# Shaping a minibinder for a DUF3303 protein

The target is a DUF3303 domain-containing protein from the TACK group, possibly one domain of it: MKYMVWGAVIFFKYRTMTDAEVNKAKNEWEDFKKGLPKGVKIIAEYDHAHGTDWNGFLLVEARSMDAFQEFWEAFRDITRWYVDRTQAVIGVKR

The starting design is an 84-residue minibinder: MRRRRRRLRFRFFPGGGVVIVMNDGEVLAIFEFIDDDGRKFREVFVFPVDDDDELFDEAFEEFLEFLKNLFRGKSDLFVVFEED

The two are predicted to dock like this:
């Protein structure tokens, strides 16, 4: 049986933060990763090199767009206070 | 049937907005929000288009439903469609 696997490259940019805020964001992120929605995986997390406006990006796969939506809403809820820009390129894995 | 070539345009407004641009190469959705603390957010989704692929039609409808669900329950977001 074949099903569509959705893939996303999610670029993100932080607002300026204090060291304390950075530590809080990192802790919240690690907790978030422990409770990903069923059918969603973070394949990889990458830091960007110098010379780009993005701080980093994620590779995410989801077994359905419903699963991706659940992930996205939770991701947005926990990162909204420090991530002010994202760009997600979304497609279907072959 | 239509090949989803209609240009959809949404207005930006003080509390936020979304713009969807459809062209031959991609669907681009740009969300801008202002939260209760006055912080601005910009979220961009890009879905590559292949209008010769029947699987694209199914995937495209799922992507549109995802976008619609992102708007539900957002009282500070307005979606305005323009024809043509």
């Amino acid at each position: 049986m074949k099903y569509m696997v959705w893939g996303a490259v999610i670029f993100f940019k932080y607002r300026t933060m204090t060291d304390a805020e950075v530590n809080k964001a990192k802790n919240e992120w690690e907790d978030f990763k422990k409770g990903l929605p069923k059918g969603v995986k973070i394949i990889a997390e990458y830091d960007h090199a110098h010379g780009t406006d993005w701080n980093g990006f994620l590779l995410v796969e989801a077994r359905s767009m419903d699963a991706f939506q659940e992930f996205w809403e939770a991701f947005r809820d926990i990162t909204r206070w420090y991530v002010d820009r994202t760009q997600a390129v979304i497609g279907v894995k072959r | 049937m239509r090949r989803r070539r209609r240009r959809l345009r949404f207005r930006f407004f003080p509390g936020g907005g979304v713009v969807i641009v459809m062209n031959d190469g991609e669907v681009l959705a740009i969300f801008e929000f202002i939260d209760d603390d006055g912080r601005k957010f910009r979220e961009v989704f890009v879905f590559p288009v292949d209008d010769d692929d029947e699987l694209f039609d199914e995937a495209f409808e799922e992507f549109l439903e995802f976008l619609k669900n992102l708007f539900r329950g957002k009282s500070d977001l307005f979606v305005v469609f323009e024809e043509d």

The site combines a target strand, D84 to V92, with neighbouring W6 and a helical face running from M65 to R80. The binder's fourth strand pairs with that strand through backbone hydrogen bonds at R42, V44 and V46, while its helix lies against target M4, W6, M65, F68 and Q69.

All structures and outcomes here come from computer prediction, without laboratory measurement. Each variant edits the working design, the best so far, and is compared with it.

## 1. Positions 41, 43 and 63

Q: Binder F41 rests on target R80 and D84, E43 on R76, and F63 grazes W6 and I90. What do F41->Y, E43->R and F63->I do?

A: They are predicted to be very harmful and are dropped. No reliable binding pose emerges. Arginine facing target R76 may cause repulsion, though any of the edits could contribute.

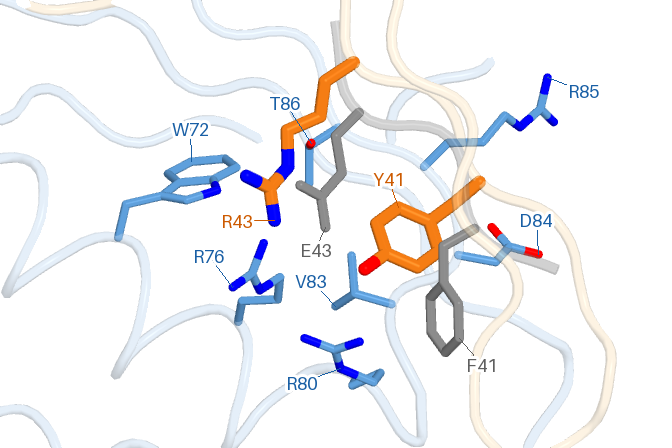
E43->R and F41->Y overlaid on the earlier pose near target R76, R80 and D84, with old side chains gray, new ones orange and target residues blue. Only one of the repeated predictions is pictured each time, with dashes for its possible hydrogen bonds; the text goes by what most predictions agree on, which may be fewer bonds.

## 2. Positions 43, 47 and 62

Q: Binder E43 touches target R76, F47 touches W6, and E62 touches M4 and W6. How do E43->D, F47->L and E62->Q fare?

A: Predicted affinity rises, making this the working design. D43 forms a salt bridge with target R76, hydrogen-bonds to T86 and packs on W72. Q62 hydrogen-bonds to target W6, which L47 only brushes. The shorter acid seems well placed, although the edits share the credit.

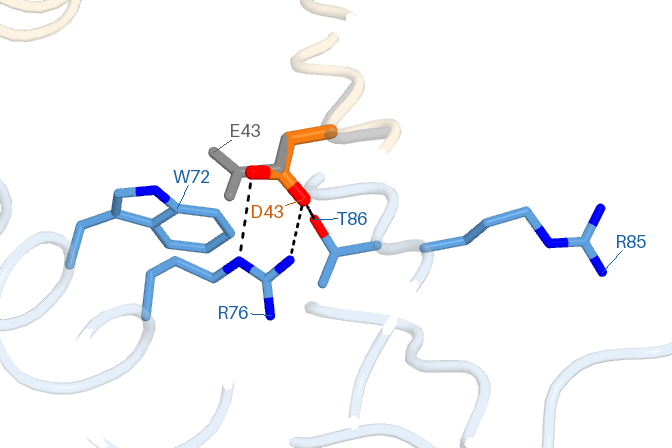
E43->D beside target W72, R76 and T86.

## 3. Positions 43, 44, 48 and 70

Q: Binder D43 engages target W72, R76 and T86, while V44 packs on Q87, P48 on V89 and L70 on W72. What follows D43->E, V44->S, P48->Y and L70->Y?

A: The variant scores below the working design and is set aside. S44, Y48 and Y70 add hydrogen bonds to target Q87, I90 and W72, respectively. However, E43 keeps only target R76, and binder N69 loses target Q69. These losses may outweigh the new bonds.

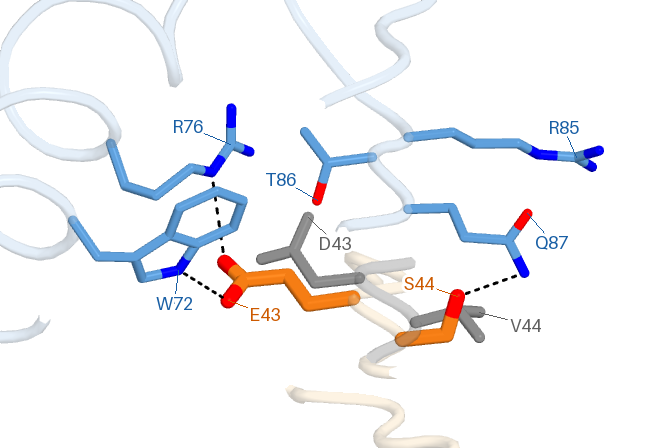
D43->E and V44->S near target W72, R76, T86 and Q87.

## 4. Positions 40, 41 and 70

Q: Binder K40 skims target R15 and D84, F41 lies on R80, and L70 on W72. What about K40->F, F41->L and L70->V?

A: The modelled interface improves, and all three carry forward. L41 packs on target R80 and D84, V70 retains W72, and F40 hardly makes contact. Binder D35 and D37 gain salt bridges to target R80, plausibly offsetting binder F45's lost contact with target I90.

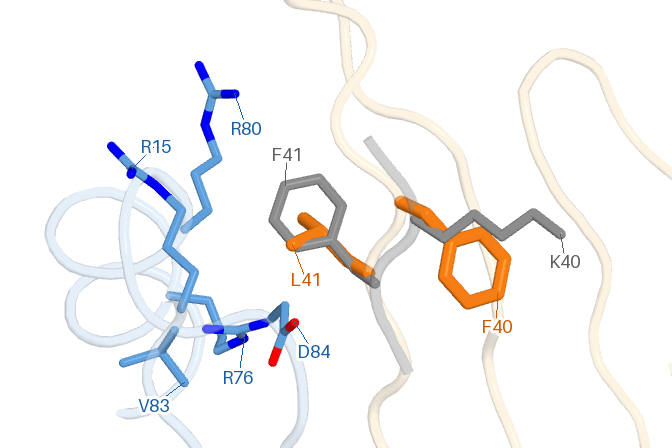
F41->L and K40->F near target R15, R80 and D84.

## 5. Positions 39, 46 and 62

Q: Binder R39 lies on target W81 near the like-charged R80, V46 packs on V89, and Q62 hydrogen-bonds to W6. What comes of R39->D, V46->M and Q62->L?

A: Predicted affinity falls sharply, with no dependable pose, so the edits are discarded. Leucine cannot make glutamine's hydrogen bond, and methionine favors strands less than valine does. Either might matter.

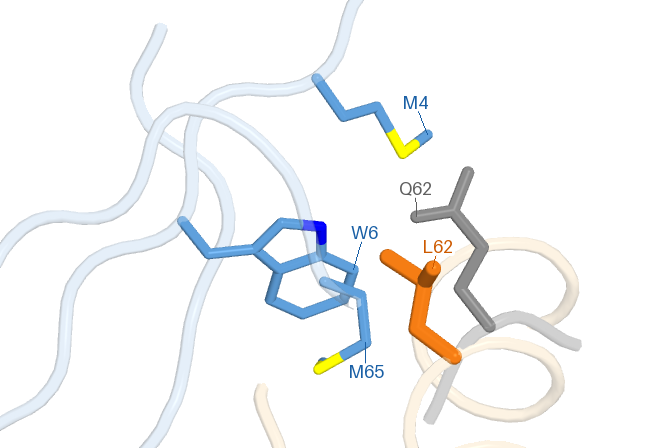
Q62->L overlaid on the earlier pose beside target M4, W6 and M65.

## 6. Positions 8, 36, 46 and 59

Q: Binder L8 has no lasting target contact, and D36 grazes R80. V46 sits on target V89, and A59 on M4 and W6. How do L8->T, D36->P, V46->I and A59->M perform?

A: The modelled interaction gets stronger, and this becomes the working design. I46 preserves the strand pairing and covers target Q87 and V89. M59 spans target W6 and V92, and binder F63 settles on I90. Fuller hydrophobic packing is the likely reason, since T8 and P36 make little or no contact.

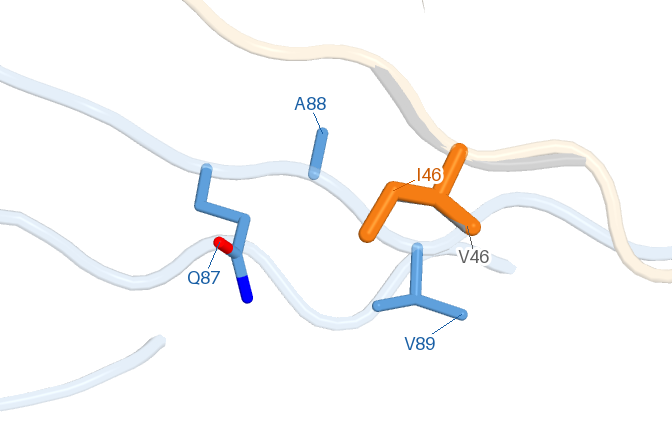
V46->I against target Q87, A88 and V89.

## 7. Positions 59, 63 and 66

Q: Binder M59 covers target W6 and V92, F63 covers I90, and F66 meets M65, F68, Q69 and W72. What happens with M59->V, F63->L and F66->S?

A: The modelled interface deteriorates greatly, and none is kept. L63 still packs, on target M65 and I90, but V59 loses V92 and S66 merely brushes M65 and Q69. Binder D50 also loses its salt bridge to target R94. Serine probably leaves the space that the ring occupied unfilled.

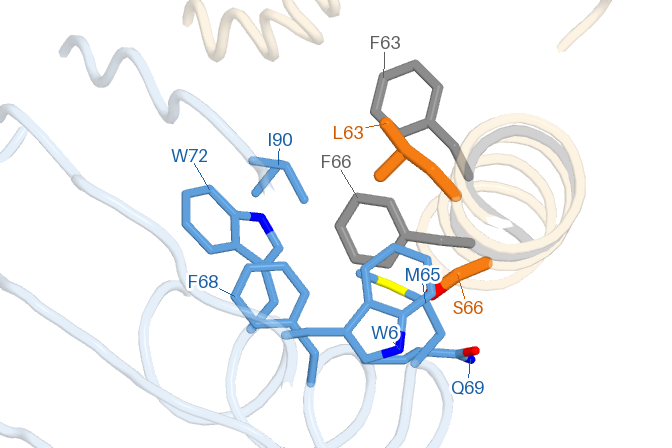
F66->S and F63->L near target M65, F68, Q69, W72 and I90.

## 8. Positions 24 and 73

Q: Neither binder D24, in a loop, nor G73, in the helix, consistently touches the target. What do D24->P and G73->A bring?

A: They are predicted to be helpful and join the working design. A73 grazes target E73, and P24 stays clear. Binder F45 regains target I90, while V70 loosens from W72. The contacts explain little; proline may stiffen the loop and alanine may steady the helix.

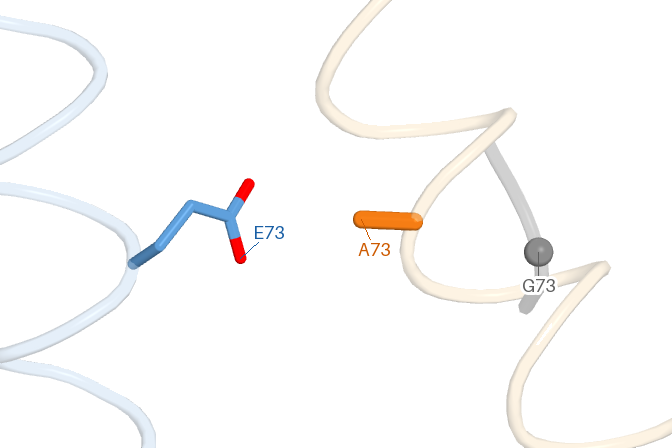
G73->A beside target E73.

## 9. Positions 44, 49 and 75

Q: Binder V44 pairs with the target strand and packs on Q87, while V49 and S75 make no regular contact. How do V44->T, V49->A and S75->G turn out?

A: The modelled interaction gets weaker, so they are left behind. T44 reproduces valine's contacts and the other two remain off the interface, leaving no visible cause. Glycine might loosen the binder's helix.

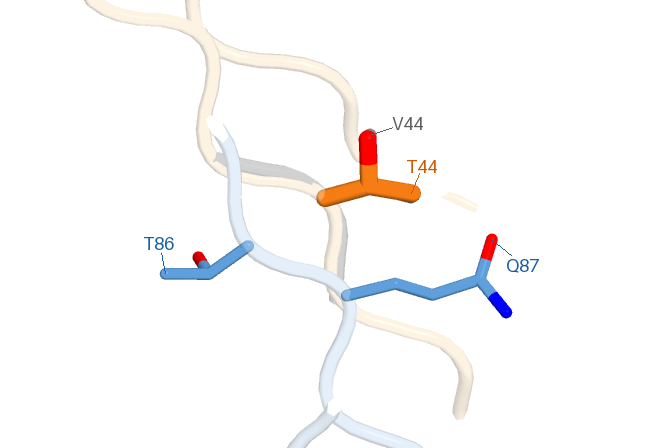
V44->T beside target T86 and Q87.

## 10. Positions 41, 45 and 66

Q: Binder L41 touches target R80 and D84, F45 touches W72, A88 and I90, and F66 touches M65, F68, Q69 and W72. What results from L41->V, F45->Y and F66->Y?

A: The variant scores far below the working design, which stays. Y45 hydrogen-bonds to target W72 but loses A88 and I90, Y66 shifts to W72 and E73, and V41 loses D84. The added hydroxyls may fit poorly in this largely hydrophobic patch.

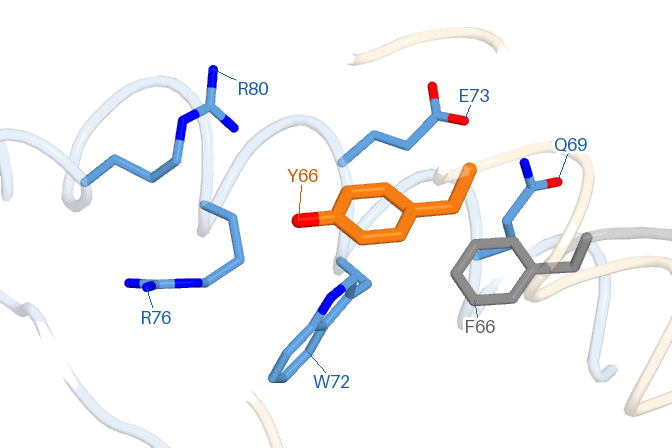
F66->Y near target Q69, W72 and E73, with the old binder overlaid on the new pose.

## 11. Positions 40, 41, 47 and 63

Q: Binder F40 skims target D84, L41 packs on R80 and D84, L47 brushes W6 and I90, and F63 rests on I90. What is the effect of F40->L, L41->W, L47->R and F63->H?

A: The modelled interaction gets much weaker, with no convincing pose, and the edits are dropped. Tryptophan may be too bulky, while arginine and histidine would bring polar groups to a nonpolar surface.

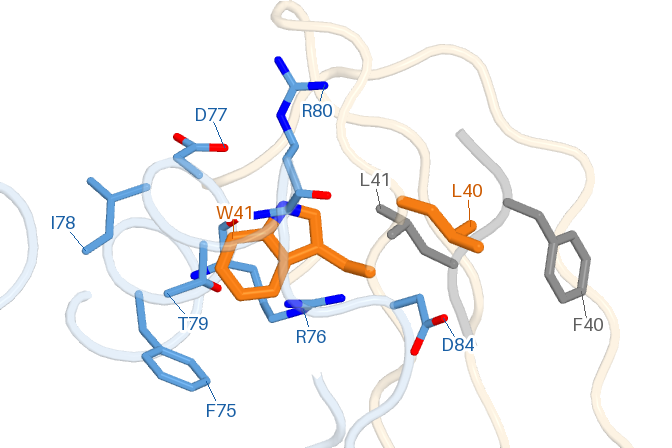
L41->W and F40->L overlaid on the earlier pose near target R76, R80 and D84.

## 12. Positions 43, 62 and 66

Q: Binder D43 bonds to target R76 and T86, Q62 lies on W6, and F66 fits against the target helix. How do D43->W, Q62->M and F66->M fare?

A: Predicted affinity drops steeply, leaving the working design unchanged. The pose is uncertain. Tryptophan cannot supply aspartate's salt bridge, and methionine may replace the flat F66 ring poorly.

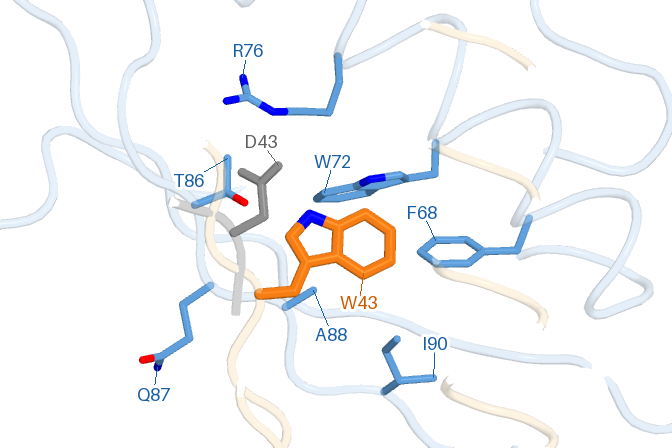
D43->W overlaid on the earlier pose near target W72, R76 and T86.

## 13. Positions 45 and 66

Q: Binder F45 and F66 both touch target W72, with F45 also reaching A88 and I90, and F66 reaching M65, F68 and Q69. What do F45->Y and F66->I do?

A: The pair is predicted to be very harmful and is rejected. No trustworthy pose remains. As in variant 10, both phenylalanines change together, suggesting that at least one needs its particular shape.

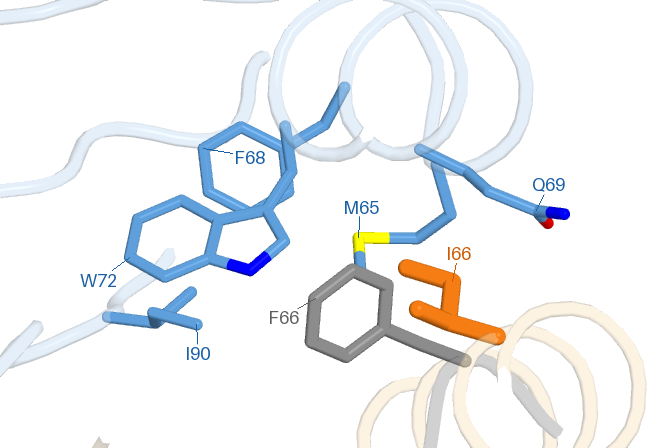
F66->I near target M65, F68, Q69 and W72.

## 14. Positions 43, 63 and 70

Q: Binder D43 pairs with target R76, F63 packs on I90, and V70 lightly touches W72 and E73. What follows D43->M, F63->L and V70->I?

A: The modelled interface deteriorates badly, without a credible pose, and nothing carries forward. Methionine removes the charge facing target R76, though losing the F63 ring could also matter.

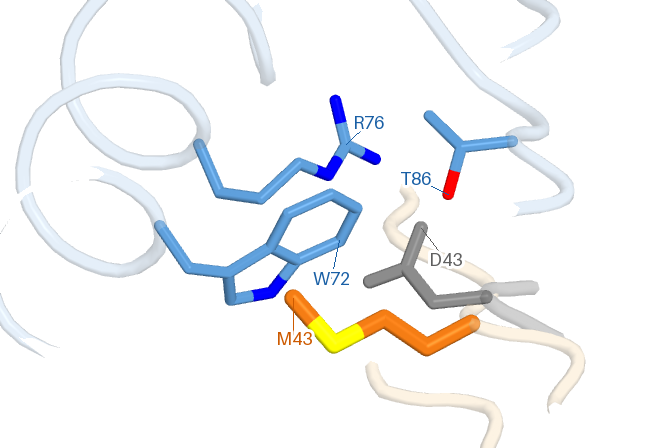
D43->M overlaid on the earlier pose beside target W72, R76 and T86.

## 15. Positions 41, 43 and 69

Q: Binder L41 lies against target R80 and D84, D43 against W72, R76 and T86, and N69 against Q69. What about L41->K, D43->K and N69->S?

A: This variant scores far below the working design and is discarded. Its placement is unresolved. The lysines would sit near target R76 and R80, so charge repulsion is a plausible cause.

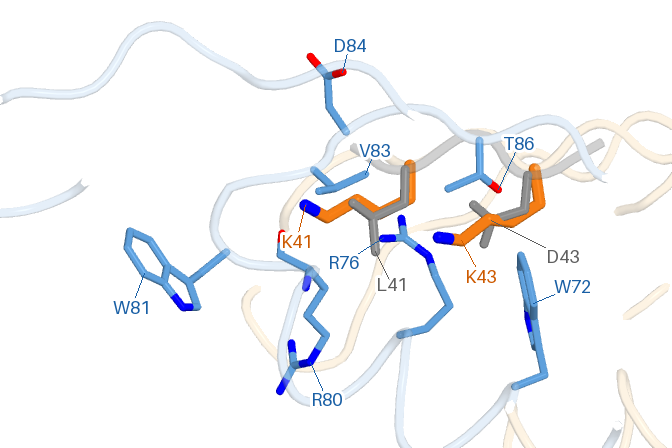
D43->K and L41->K overlaid on the earlier pose near target R76, R80 and D84.

## 16. Positions 28 and 44

Q: Binder L28 has no stable target contact, and V44 packs on target Q87. How do L28->R and V44->T perform?

A: They are predicted to be harmless but bring no clear gain, so the working design stands. T44 keeps valine's contacts, R28 grazes target Q87, and binder D53 replaces D50 as the partner of target R94. Threonine's valine-like shape seems tolerated, hinting that the other edits caused variant 9's decline.

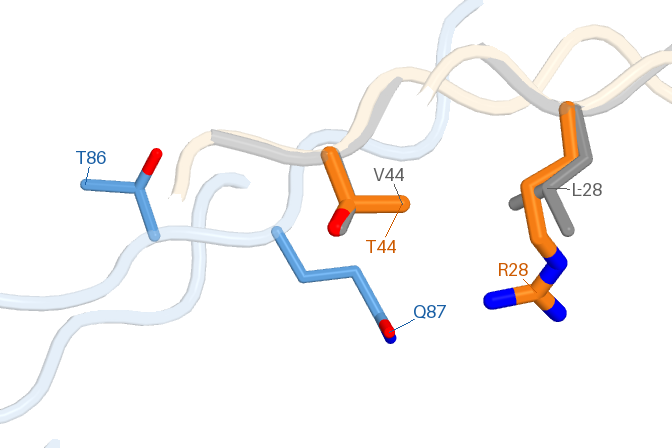
V44->T and L28->R near target T86 and Q87.

## 17. Positions 37, 39, 45 and 46

Q: Binder D37 forms a salt bridge with target R80, R39 lies on W81, F45 on W72, A88 and I90, and I46 on Q87 and V89. What comes of D37->K, R39->Q, F45->V and I46->Y?

A: Predicted affinity falls a long way, with no reliable pose, and the edits are dropped. Reversing the charge beside target R80 and shrinking binder F45 are both plausible causes.

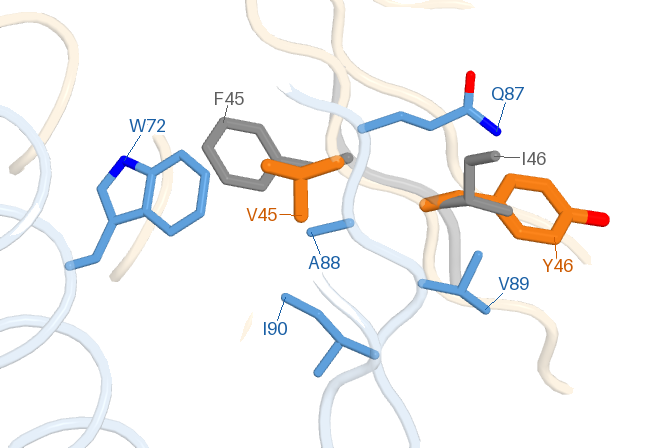
I46->Y and F45->V near target W72, Q87, A88, V89 and I90.

## What this target wants

The best design is variant 8, which includes the edits of variants 2, 4 and 6. It has a confidently modelled interface and scores far above the start.

Its sequence is: MRRRRRRTRFRFFPGGGVVIVMNPGEVLAIFEFIDPDGRFLRDVFILPVDDDDELFDEMFEQFLEFLKNVFRAKSDLFVVFEED

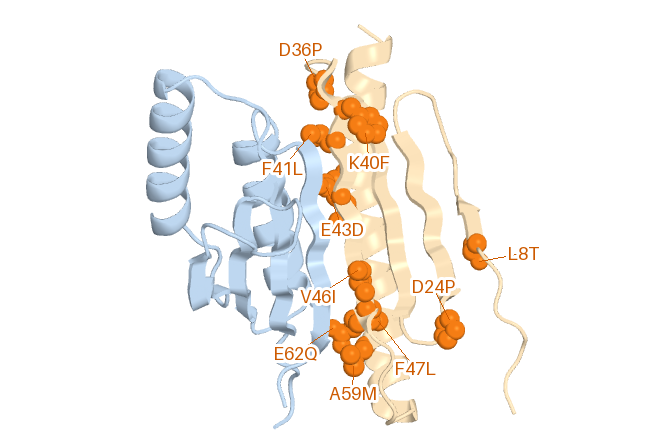
The final complex, with the target pale blue, the binder pale orange and side chains that differ from the start as orange spheres.

Because edits came in groups, individual preferences are inferences. The predictions favor a binder strand whose residues 42, 44 and 46 pair with the target backbone from D84 to I90. Branched side chains suit it: valine or threonine at 44, and isoleucine at 46.

They also favor hydrophobic cover beside that strand, with binder F45, F63 and F66 over target M65, F68, W72 and I90, and M59 over W6 and V92. Every variant that replaces one of these three phenylalanines is predicted to be much worse, even with tyrosine or leucine.

Acids suit the target's arginines: binder D43 for R76, D35 and D37 for R80, and D50 for R94. Leucine fits binder position 41, and glutamine at 62 lies against target W6. The predictions argue against removing the short acid at 43, adding positive charge near target R76 or R80, and putting small or polar side chains into the hydrophobic patch.